# Editing a minibinder against RsmD

The surface this binder covers on RsmD, a bacterial 16S rRNA methyltransferase, is made of loops, strand edges and the end of a helix. It mixes nonpolar side chains with acidic and basic ones.

Target sequence: MRVVAGKFGSRRLAGPRGHGLRPTSDRLRETLFDILQTEVAGSFFVDVYAGTGAVGIEALSRGARRVVFLENHRQALALIRANLGALDISEAAEVLPLDAVRGIALLGARGVTADFIFLDPPYDDRAEYGRAFEALDASPLVSPLTRVIMERSSKLVLPERSGRLFRRRIKEQGDAALDFYAVDAAAPAA

Starting binder, a helical chain of 65 residues: DDDDDEDEEHIRRMKELVERVRRGELSFDELMEEFEKMVASMSDKVLAKVRKMMRGLREELRAAR

Here is the predicted structure of the unmutated complex.
């Protein structure tokens, strides 16, 4: 597993050894950041269900100003910290040992808004996707400038609308898909 | 083709609002409110341009502190 491009391009990242972690593939990360392109530069990016941190680290490599990693599993937290350490990343990264719901709420309570929120809940856990959508809808972390990206199995169907979030684009690639959501003014306010 | 004209109008409108914020005539929060009203009618291409413009402005304002 490698950083695809940017400041840390081609650098190796530590990955899971058959534990319950499923990292976003290098190819899917490349596709994601090809779609996001230069919007990532200078951005505040939140990597939810961060796993190894590969997505958030890619954002940093492509010029994100700051990345927050939300992850609550000890093995995953250790991987995130090891990968950040190997790349000598300190000032631009924050690792929060929190589940998605608590982490999204905490960041919103800080009075900041994200430019990007990437979420990769466990593929088999439809209820966790629902909890994530509810947390995003309720949190001031999400603003009209925010792009929300949900990674999912190609077999899972996510709603076209969840609260104030509406899906603008689906990008399918192999067994995975990326669903892109934005805030819609016509949606009910939280 | 009608969508192209709408896209140009959205970009022009947002550029005007951004400049008003730079001049201190409008707050960033007010700019955000105006943007939110237009998101659903903007193409993805226009949205990307406008978001980059607004994020750049936000960074300018943050750096001035």
């Amino acid at each position: 597993m490698r950083v695809v491009a940017g400041k840390f391009g081609s650098r190796r990242l530590a990955g899971p050894r058959g534990h319950g972690l499923r990292p976003t593939s290098d190819r899917l990360r490349e596709t994601l950041f090809d779609i996001l392109q230069t919007e990532v530069a200078g951005s505040f990016f939140v990597d939810v269900y961060a796993g190894t941190g590969a997505v958030g680290i890619e954002a940093l490599s492509r010029g994100a100003r700051r990345v927050v990693f939300l992850e609550n599993h000890r093995q995953a937290l250790a991987l995130i910290r090891a990968n950040l350490g190997a790349l000598d990343i300190s000032e631009a990264a924050e690792v929060l040992p929190l589940d998605a719901v608590r982490g999204i709420a905490l960041l919103g309570a800080r009075g900041v808004t994200a430019d990007f929120i990437f979420l990769d809940p466990p593929y088999d856990d439809r209820a966790e996707y629902g909890r994530a959508f509810e947390a995003l809808d309720a949190s001031p972390l999400v603003s009209p400038l925010t792009r929300v990206i949900m990674e999912r199995s190609s077999k899972l169907v996510l709603p076209e609308r969840s609260g104030r979030l509406f899906r603008r684009r689906i990008k399918e690639q192999g067994d995975a898909a990326l669903d892109f959501y934005a805030v819609d003014a016509a949606a009910p306010a939280a | 083709d009608d969508d192209d004209d709408e896209d140009e109008e959205h970009i022009r409108r947002m550029k005007e609002l951004v400049e008003r914020v730079r001049r201190g005539e409008l707050s960033f929060d007010e700019l955000m409110e105006e943007f939110e009203k237009m998101v659903a009618s903007m193409s993805d291409k226009v949205l990307a341009k406008v978001r980059k413009m607004m994020r750049g402005l936000r960074e300018e304002l943050r750096a001035a502190r």

All structures and binding changes here are a computer model's predictions, not observations. Each step edits the best design so far and is compared with it.

## Step 1: L47V/R51E

Is the L47V/R51E variant predicted to bind worse than the starting design? Yes, worse.

In the binder's third helix, L47 rests against target R168, and R51 against target L145 and R147. The variant docks differently, with V47 on target R102 and E51 around target A105 and P140. Shortening one side chain and reversing the other's charge seems to unsettle the original placement. Neither edit is kept.

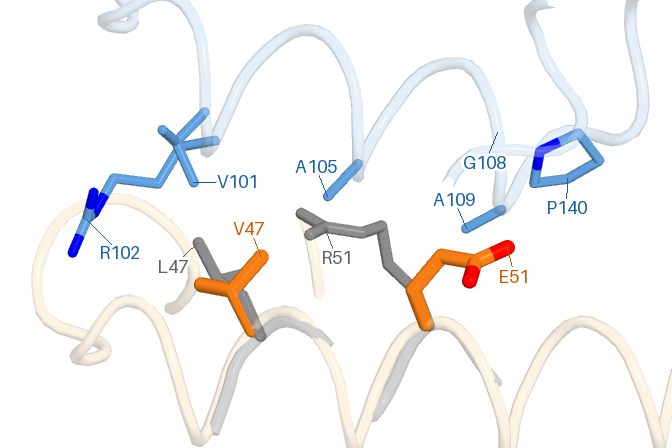
L47V/R51E near target R102, A105 and P140, with the old binder laid onto the new pose, old side chains gray, new ones orange and target residues blue. These views use one predicted model apiece and draw its polar contacts as dashes; only those that persist from model to model count as bonds in the text.

## Step 2: L26M/E36L/M54L

Say we build in L26M/E36L/M54L: does predicted binding gain, lose or hold steady? It gains.

In the binder's second helix, L36 keeps the glutamate's contacts with target P144 and A185 and adds V183. Leucine plausibly suits this nonpolar patch better than a charge does. Binder position 54 still meets target L145, although R51 slips off it, and loop position 26 has no steady contact either way. The credit cannot be divided, and all three edits carry forward.

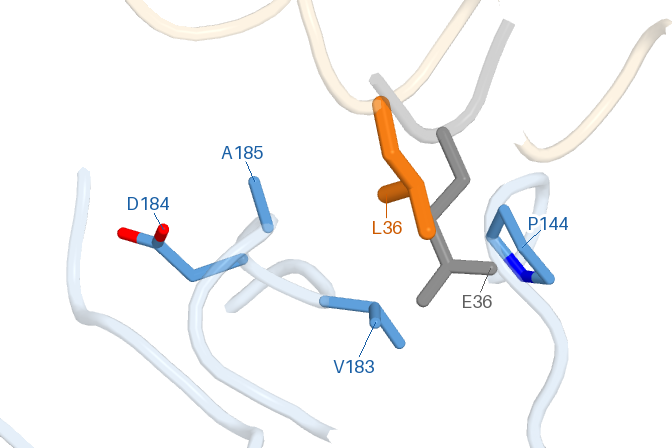
E36L beside target P144, V183, D184 and A185.

## Step 3: A48R/R58Q

What is the computed verdict on A48R/R58Q: tighter, looser or the same? Much looser.

Binder R58, in the third helix, forms a salt bridge with target D115 and a hydrogen bond with target T113. Neutral glutamine keeps neither, a likely cost. R48 lies against target E39 as alanine does, but binder K52 loses E39 and L47 loses target R168. The pair is dropped.

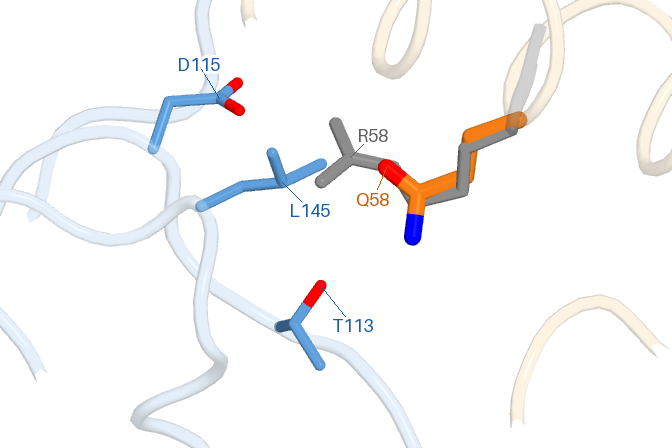
R58Q with target T113, D115 and L145.

## Step 4: L54F/R55Q

Is binding predicted to be tighter or looser after L54F/R55Q? Far looser.

Binder R55 bridges to target E39 and D115 and hydrogen-bonds to the backbone of target L145, whose side chain meets binder L54. The variant has no reliable docked position, so its contacts cannot be read. Losing the positive charge may matter, as may the bulky ring next door. Both edits are discarded.

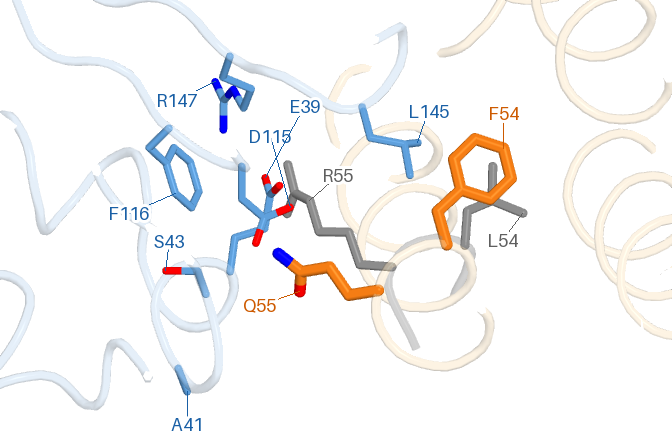
L54F/R55Q near target E39, D115 and L145, with the variant laid onto the earlier design's pose.

## Step 5: M32L/V46A

Does the model make M32L/V46A a worse binder than the best design so far? No, a better one.

Binder position 32, in the second helix, covers target P144 and L145 with either side chain. Position 46, in the third, makes no lasting target contact. Leucine's lower flexibility or alanine's preference for helices could help, but the contacts do not explain the gain. Both edits are kept.

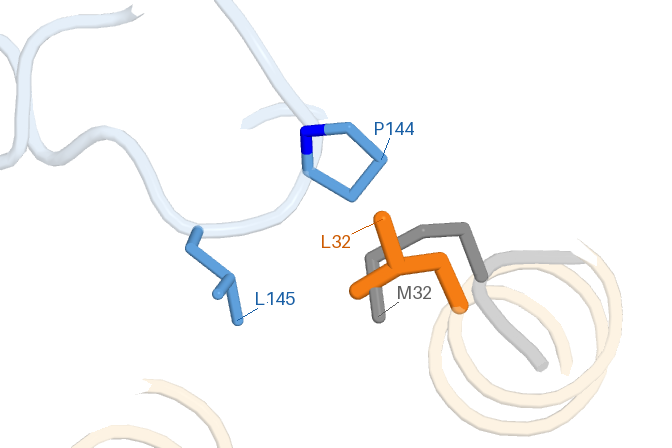
M32L against target P144 and L145.

## Step 6: F35W/E59M

Suppose we introduce F35W/E59M: is a gain, a loss or no real change expected? A loss.

In the binder's second helix, W35 retains phenylalanine's packing on target P144 and L145 and adds a hydrogen bond to the P144 backbone. M59 gives up glutamate's faint contact with target R65. These contacts offer no clear reason for the loss, and the edits are set aside.

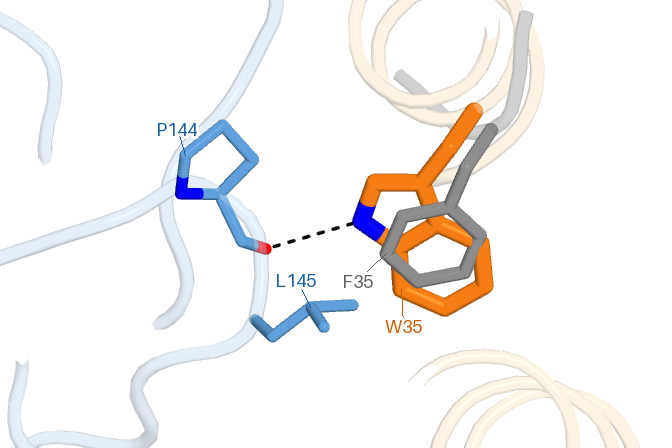
F35W beside target P144 and L145.

## Step 7: M42A/D44T/L54V

How does the model judge M42A/D44T/L54V: tighter, looser or unchanged? Looser.

Target R168 is held by the backbone of binder loop residue M42, a salt bridge from D44 and packing from L47. All these contacts disappear, while V54 still reaches target L145. Threonine cannot replace aspartate's charge, so releasing R168 is a plausible cause. The edits are not kept.

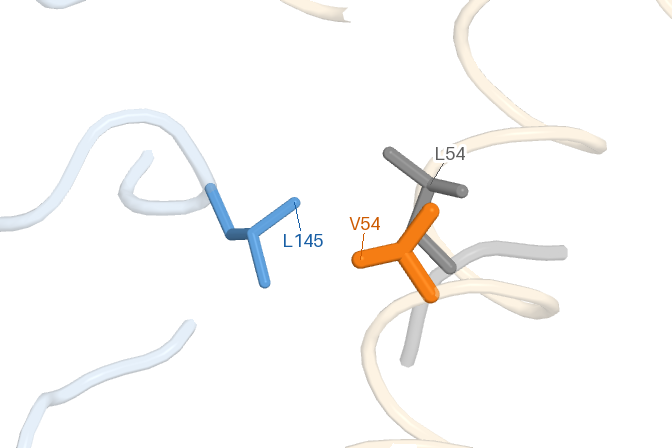
L54V next to target L145.

## Step 8: S43P/L47R

Tighter or looser predicted binding after S43P/L47R? Looser.

Binder R47 still lies along target R168, but now puts one positive charge beside another. In the loop, P43 loses serine's light touch on R168, and the bonds from binder M42 and D44 vanish too. Repulsion, a stiffened loop or both could be responsible. Neither edit stays.

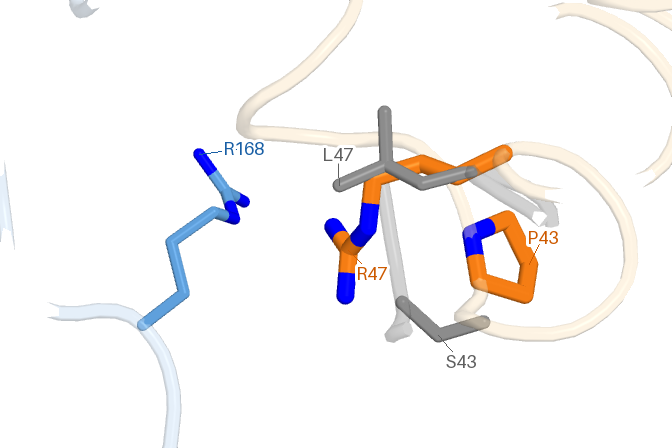
S43P/L47R near target R168.

## Step 9: L36D/L54M

Is L36D/L54M expected to bind worse than the best design so far? Yes, far worse.

The binder's leucines cover target P144, V183 and L145, and without them no dependable pose emerges. Aspartate is short, charged and unfavorable in helices, so it probably suits position 36 poorly. The starting design docks with E36 and M54, however, so charge alone is an incomplete explanation. The leucines remain.

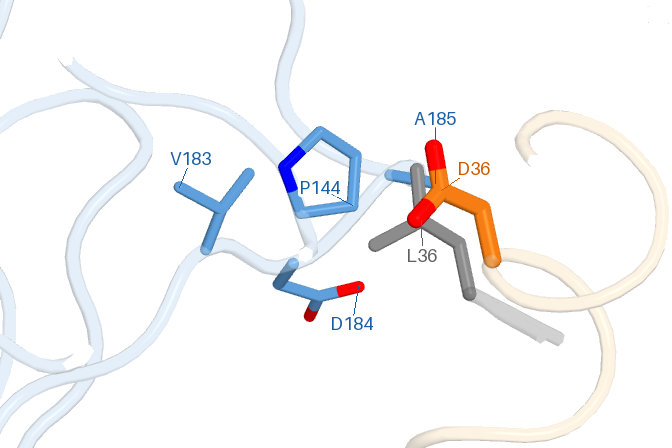
L36D with target P144, V183, D184 and A185.

## Step 10: F35Y/K52M

Say we engineer in F35Y/K52M: does the model give a gain, a loss or no real change? A gain.

Binder Y35 keeps an aromatic ring on target P144 and L145. M52 loses lysine's hydrogen bond to target T38 but stays against E39. Binder R55 also rearranges: it gives up its salt bridge to target E39 and its bond to the L145 backbone, bonds to the backbones of E39 and A41, and rests on S43. That new seat may contribute, though neither edit is tested alone. Both carry forward.

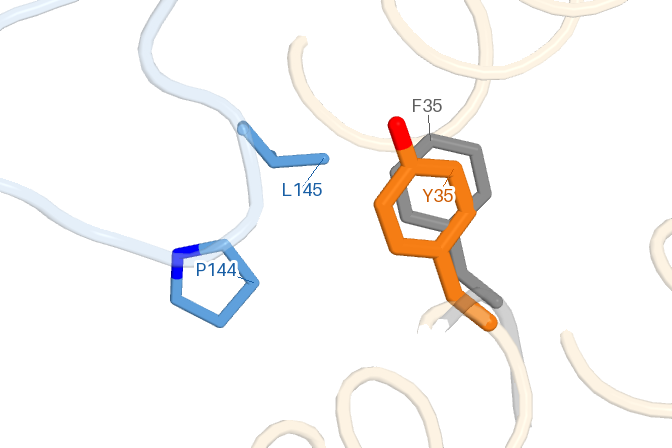
F35Y against target P144 and L145.

## Step 11: F28M/A48N

What is the predicted verdict on F28M/A48N: tighter, looser or the same? Looser.

Binder F28 only grazes target L145, and methionine loses that contact. N48 gains a hydrogen bond to target E39, but binder R51 loses its salt bridge to the same glutamate. The new bond may come at the expense of a more useful one. The pair is dropped.

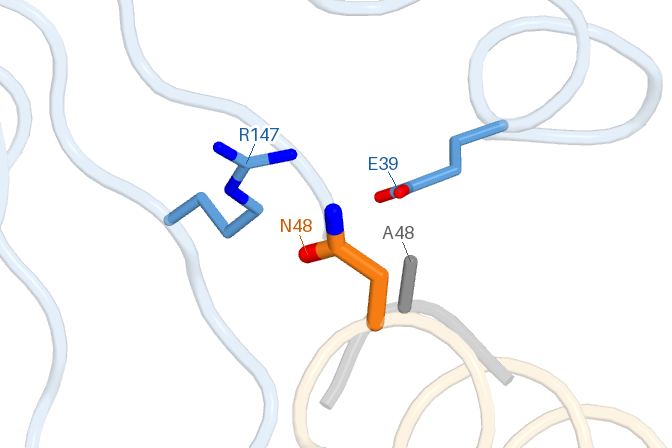
A48N with target E39 and R147.

## Step 12: A48I/R51V

Does modelled binding tighten or loosen after A48I/R51V? It loosens greatly.

Binder I48 touches target E39, as alanine does. V51 still meets target L145 but loses the E39 salt bridge and the packing on R147, while binder R55 lets go of target A41 and S43. Valine probably lacks the reach and charge this spot favors. Neither edit is kept.

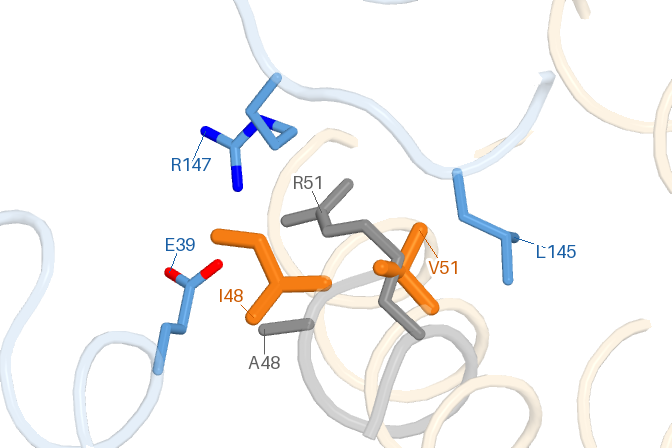
A48I/R51V near target E39, L145 and R147.

## Step 13: A48R/R55N

Is A48R/R55N predicted to bind worse than the best design so far? Yes, much worse.

Binder R48 gains a salt bridge to target E39 and a hydrogen bond to the backbone of target I35. Yet short, neutral N55 only brushes target D115 and L145, forfeiting arginine's salt bridge and backbone bonds, and binder R51 leaves L145. The new contacts apparently cannot compensate. Both edits are discarded.

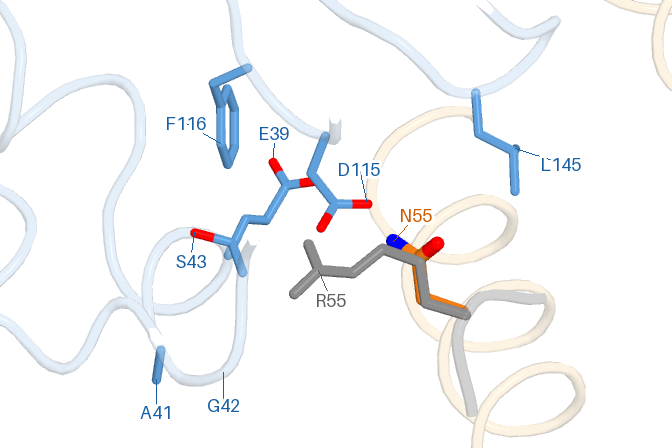
R55N among target E39, A41, S43, D115 and L145.

## Step 14: F28W/L36M/L54V

Suppose we make F28W/L36M/L54V: a predicted gain, a loss or no real change? No real change.

Binder W28 packs more fully on target L145, and V54 keeps touching it. M36 loses target V183, stays on P144, D184 and A185, and forms a backbone hydrogen bond with A185. Binder R58 and R62 come near the like-charged target R65. Gains and losses may cancel, or these nonpolar swaps may simply be tolerated. The best design so far stands.

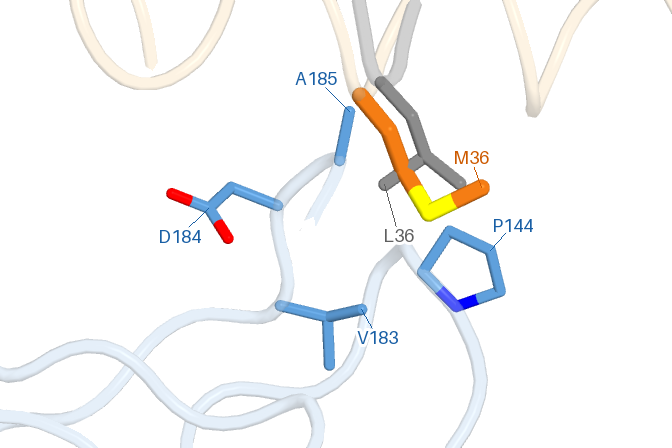
L36M beside target P144, V183, D184 and A185.

## Step 15: L32K/R51Q

What does the model make of L32K/R51Q: tighter, looser or the same? Far looser.

The variant has no convincing docked arrangement. Lysine would bring a charge to where binder L32 covers target P144 and L145, and glutamine cannot reproduce binder R51's salt bridge to target E39. Either could be damaging, and both are dropped.

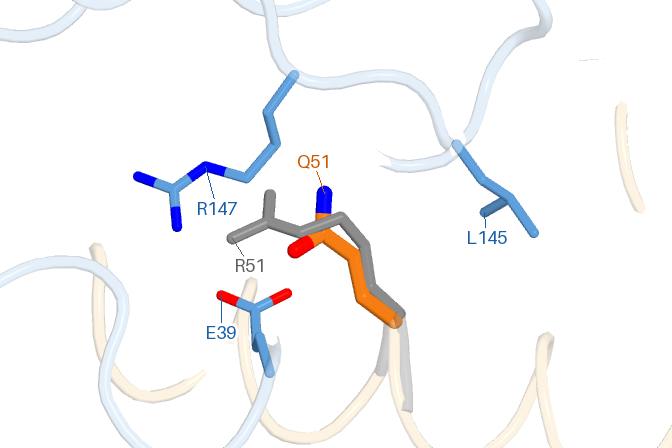
R51Q near target E39, L145 and R147, with the variant laid onto the earlier design's pose.

## Step 16: E33R/A40S/R65Q

Tighter or looser computed binding after E33R/A40S/R65Q? Neither, really.

Binder position 33, in the second helix, and the binder's last residue, 65, have no steady target contact before or after. Binder A40 only skims target R168, and serine loses that touch. These positions seem too peripheral to matter much, and the edits are not adopted.

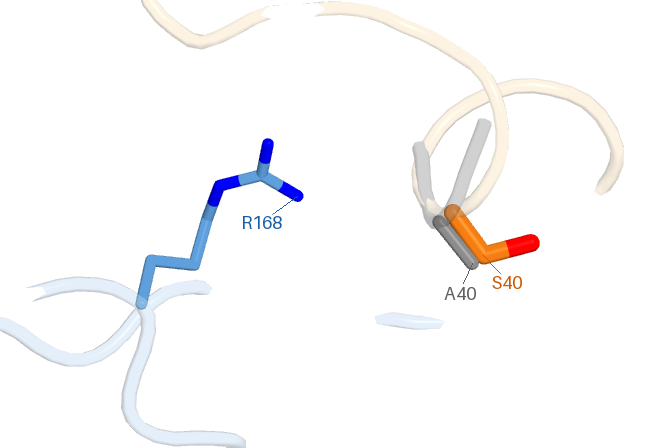
A40S near target R168.

## Step 17: L47E/R55E

Is L47E/R55E expected to bind worse than the best design so far? Yes, far worse.

No trustworthy pose is found. Binder E47 could in principle pair with target R168, where leucine packs. But E55 would face target D115 with the same charge, and could not donate arginine's hydrogen bonds to the backbones of target E39 and A41. That mismatch is a likely cause, though it is not isolated. Neither edit is kept.

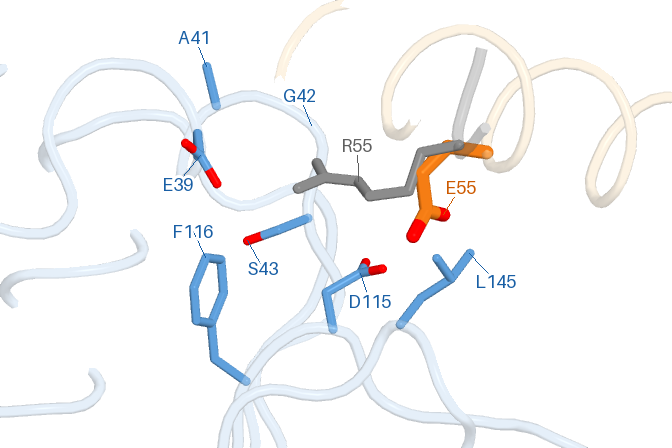
R55E among target E39, A41, S43, D115 and L145.

## What this target wants from a binder

The best design overall comes from step 10 and carries L26M/M32L/F35Y/E36L/V46A/K52M/M54L. It is predicted to bind far better than the start, with a confidently modelled interface.

Final sequence: DDDDDEDEEHIRRMKELVERVRRGEMSFDELLEEYLKMVASMSDKALAKVRMMLRGLREELRAAR

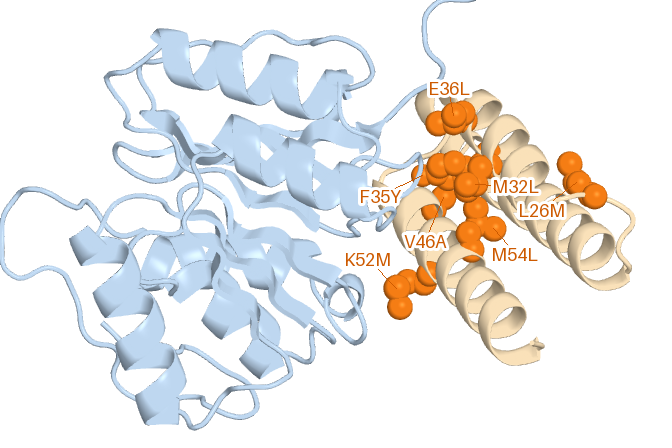
The whole final complex, with the target pale blue, the binder pale orange and side chains that differ from the start as orange spheres.

The predictions favor a nonpolar cover over target P144 and L145, extending toward V183 and A185. Leucines at binder positions 32, 36 and 54 and tyrosine at 35 supply it. Some nonpolar substitution is tolerated, but variants that introduce a charge at 32 or 36 fare badly.

Beside that cover, the model favors arginines at binder positions 51, 55 and 58. R51 pairs with target E39, R55 and R58 pair with target D115, and R55 also bonds to the target's backbone. Every variant replacing one of them is predicted to bind worse, though always with another edit present. Binder A48 and M52 rest against target E39, and no variant with a larger residue at 48 improves on alanine.

At target R168, the predictions favor backbone hydrogen bonds from binder V39 and M42, an acid at 44 and leucine at 47. They argue against disturbing that loop, setting a positive charge beside R168, or trading the binder's interface arginines for shorter neutral or acidic side chains.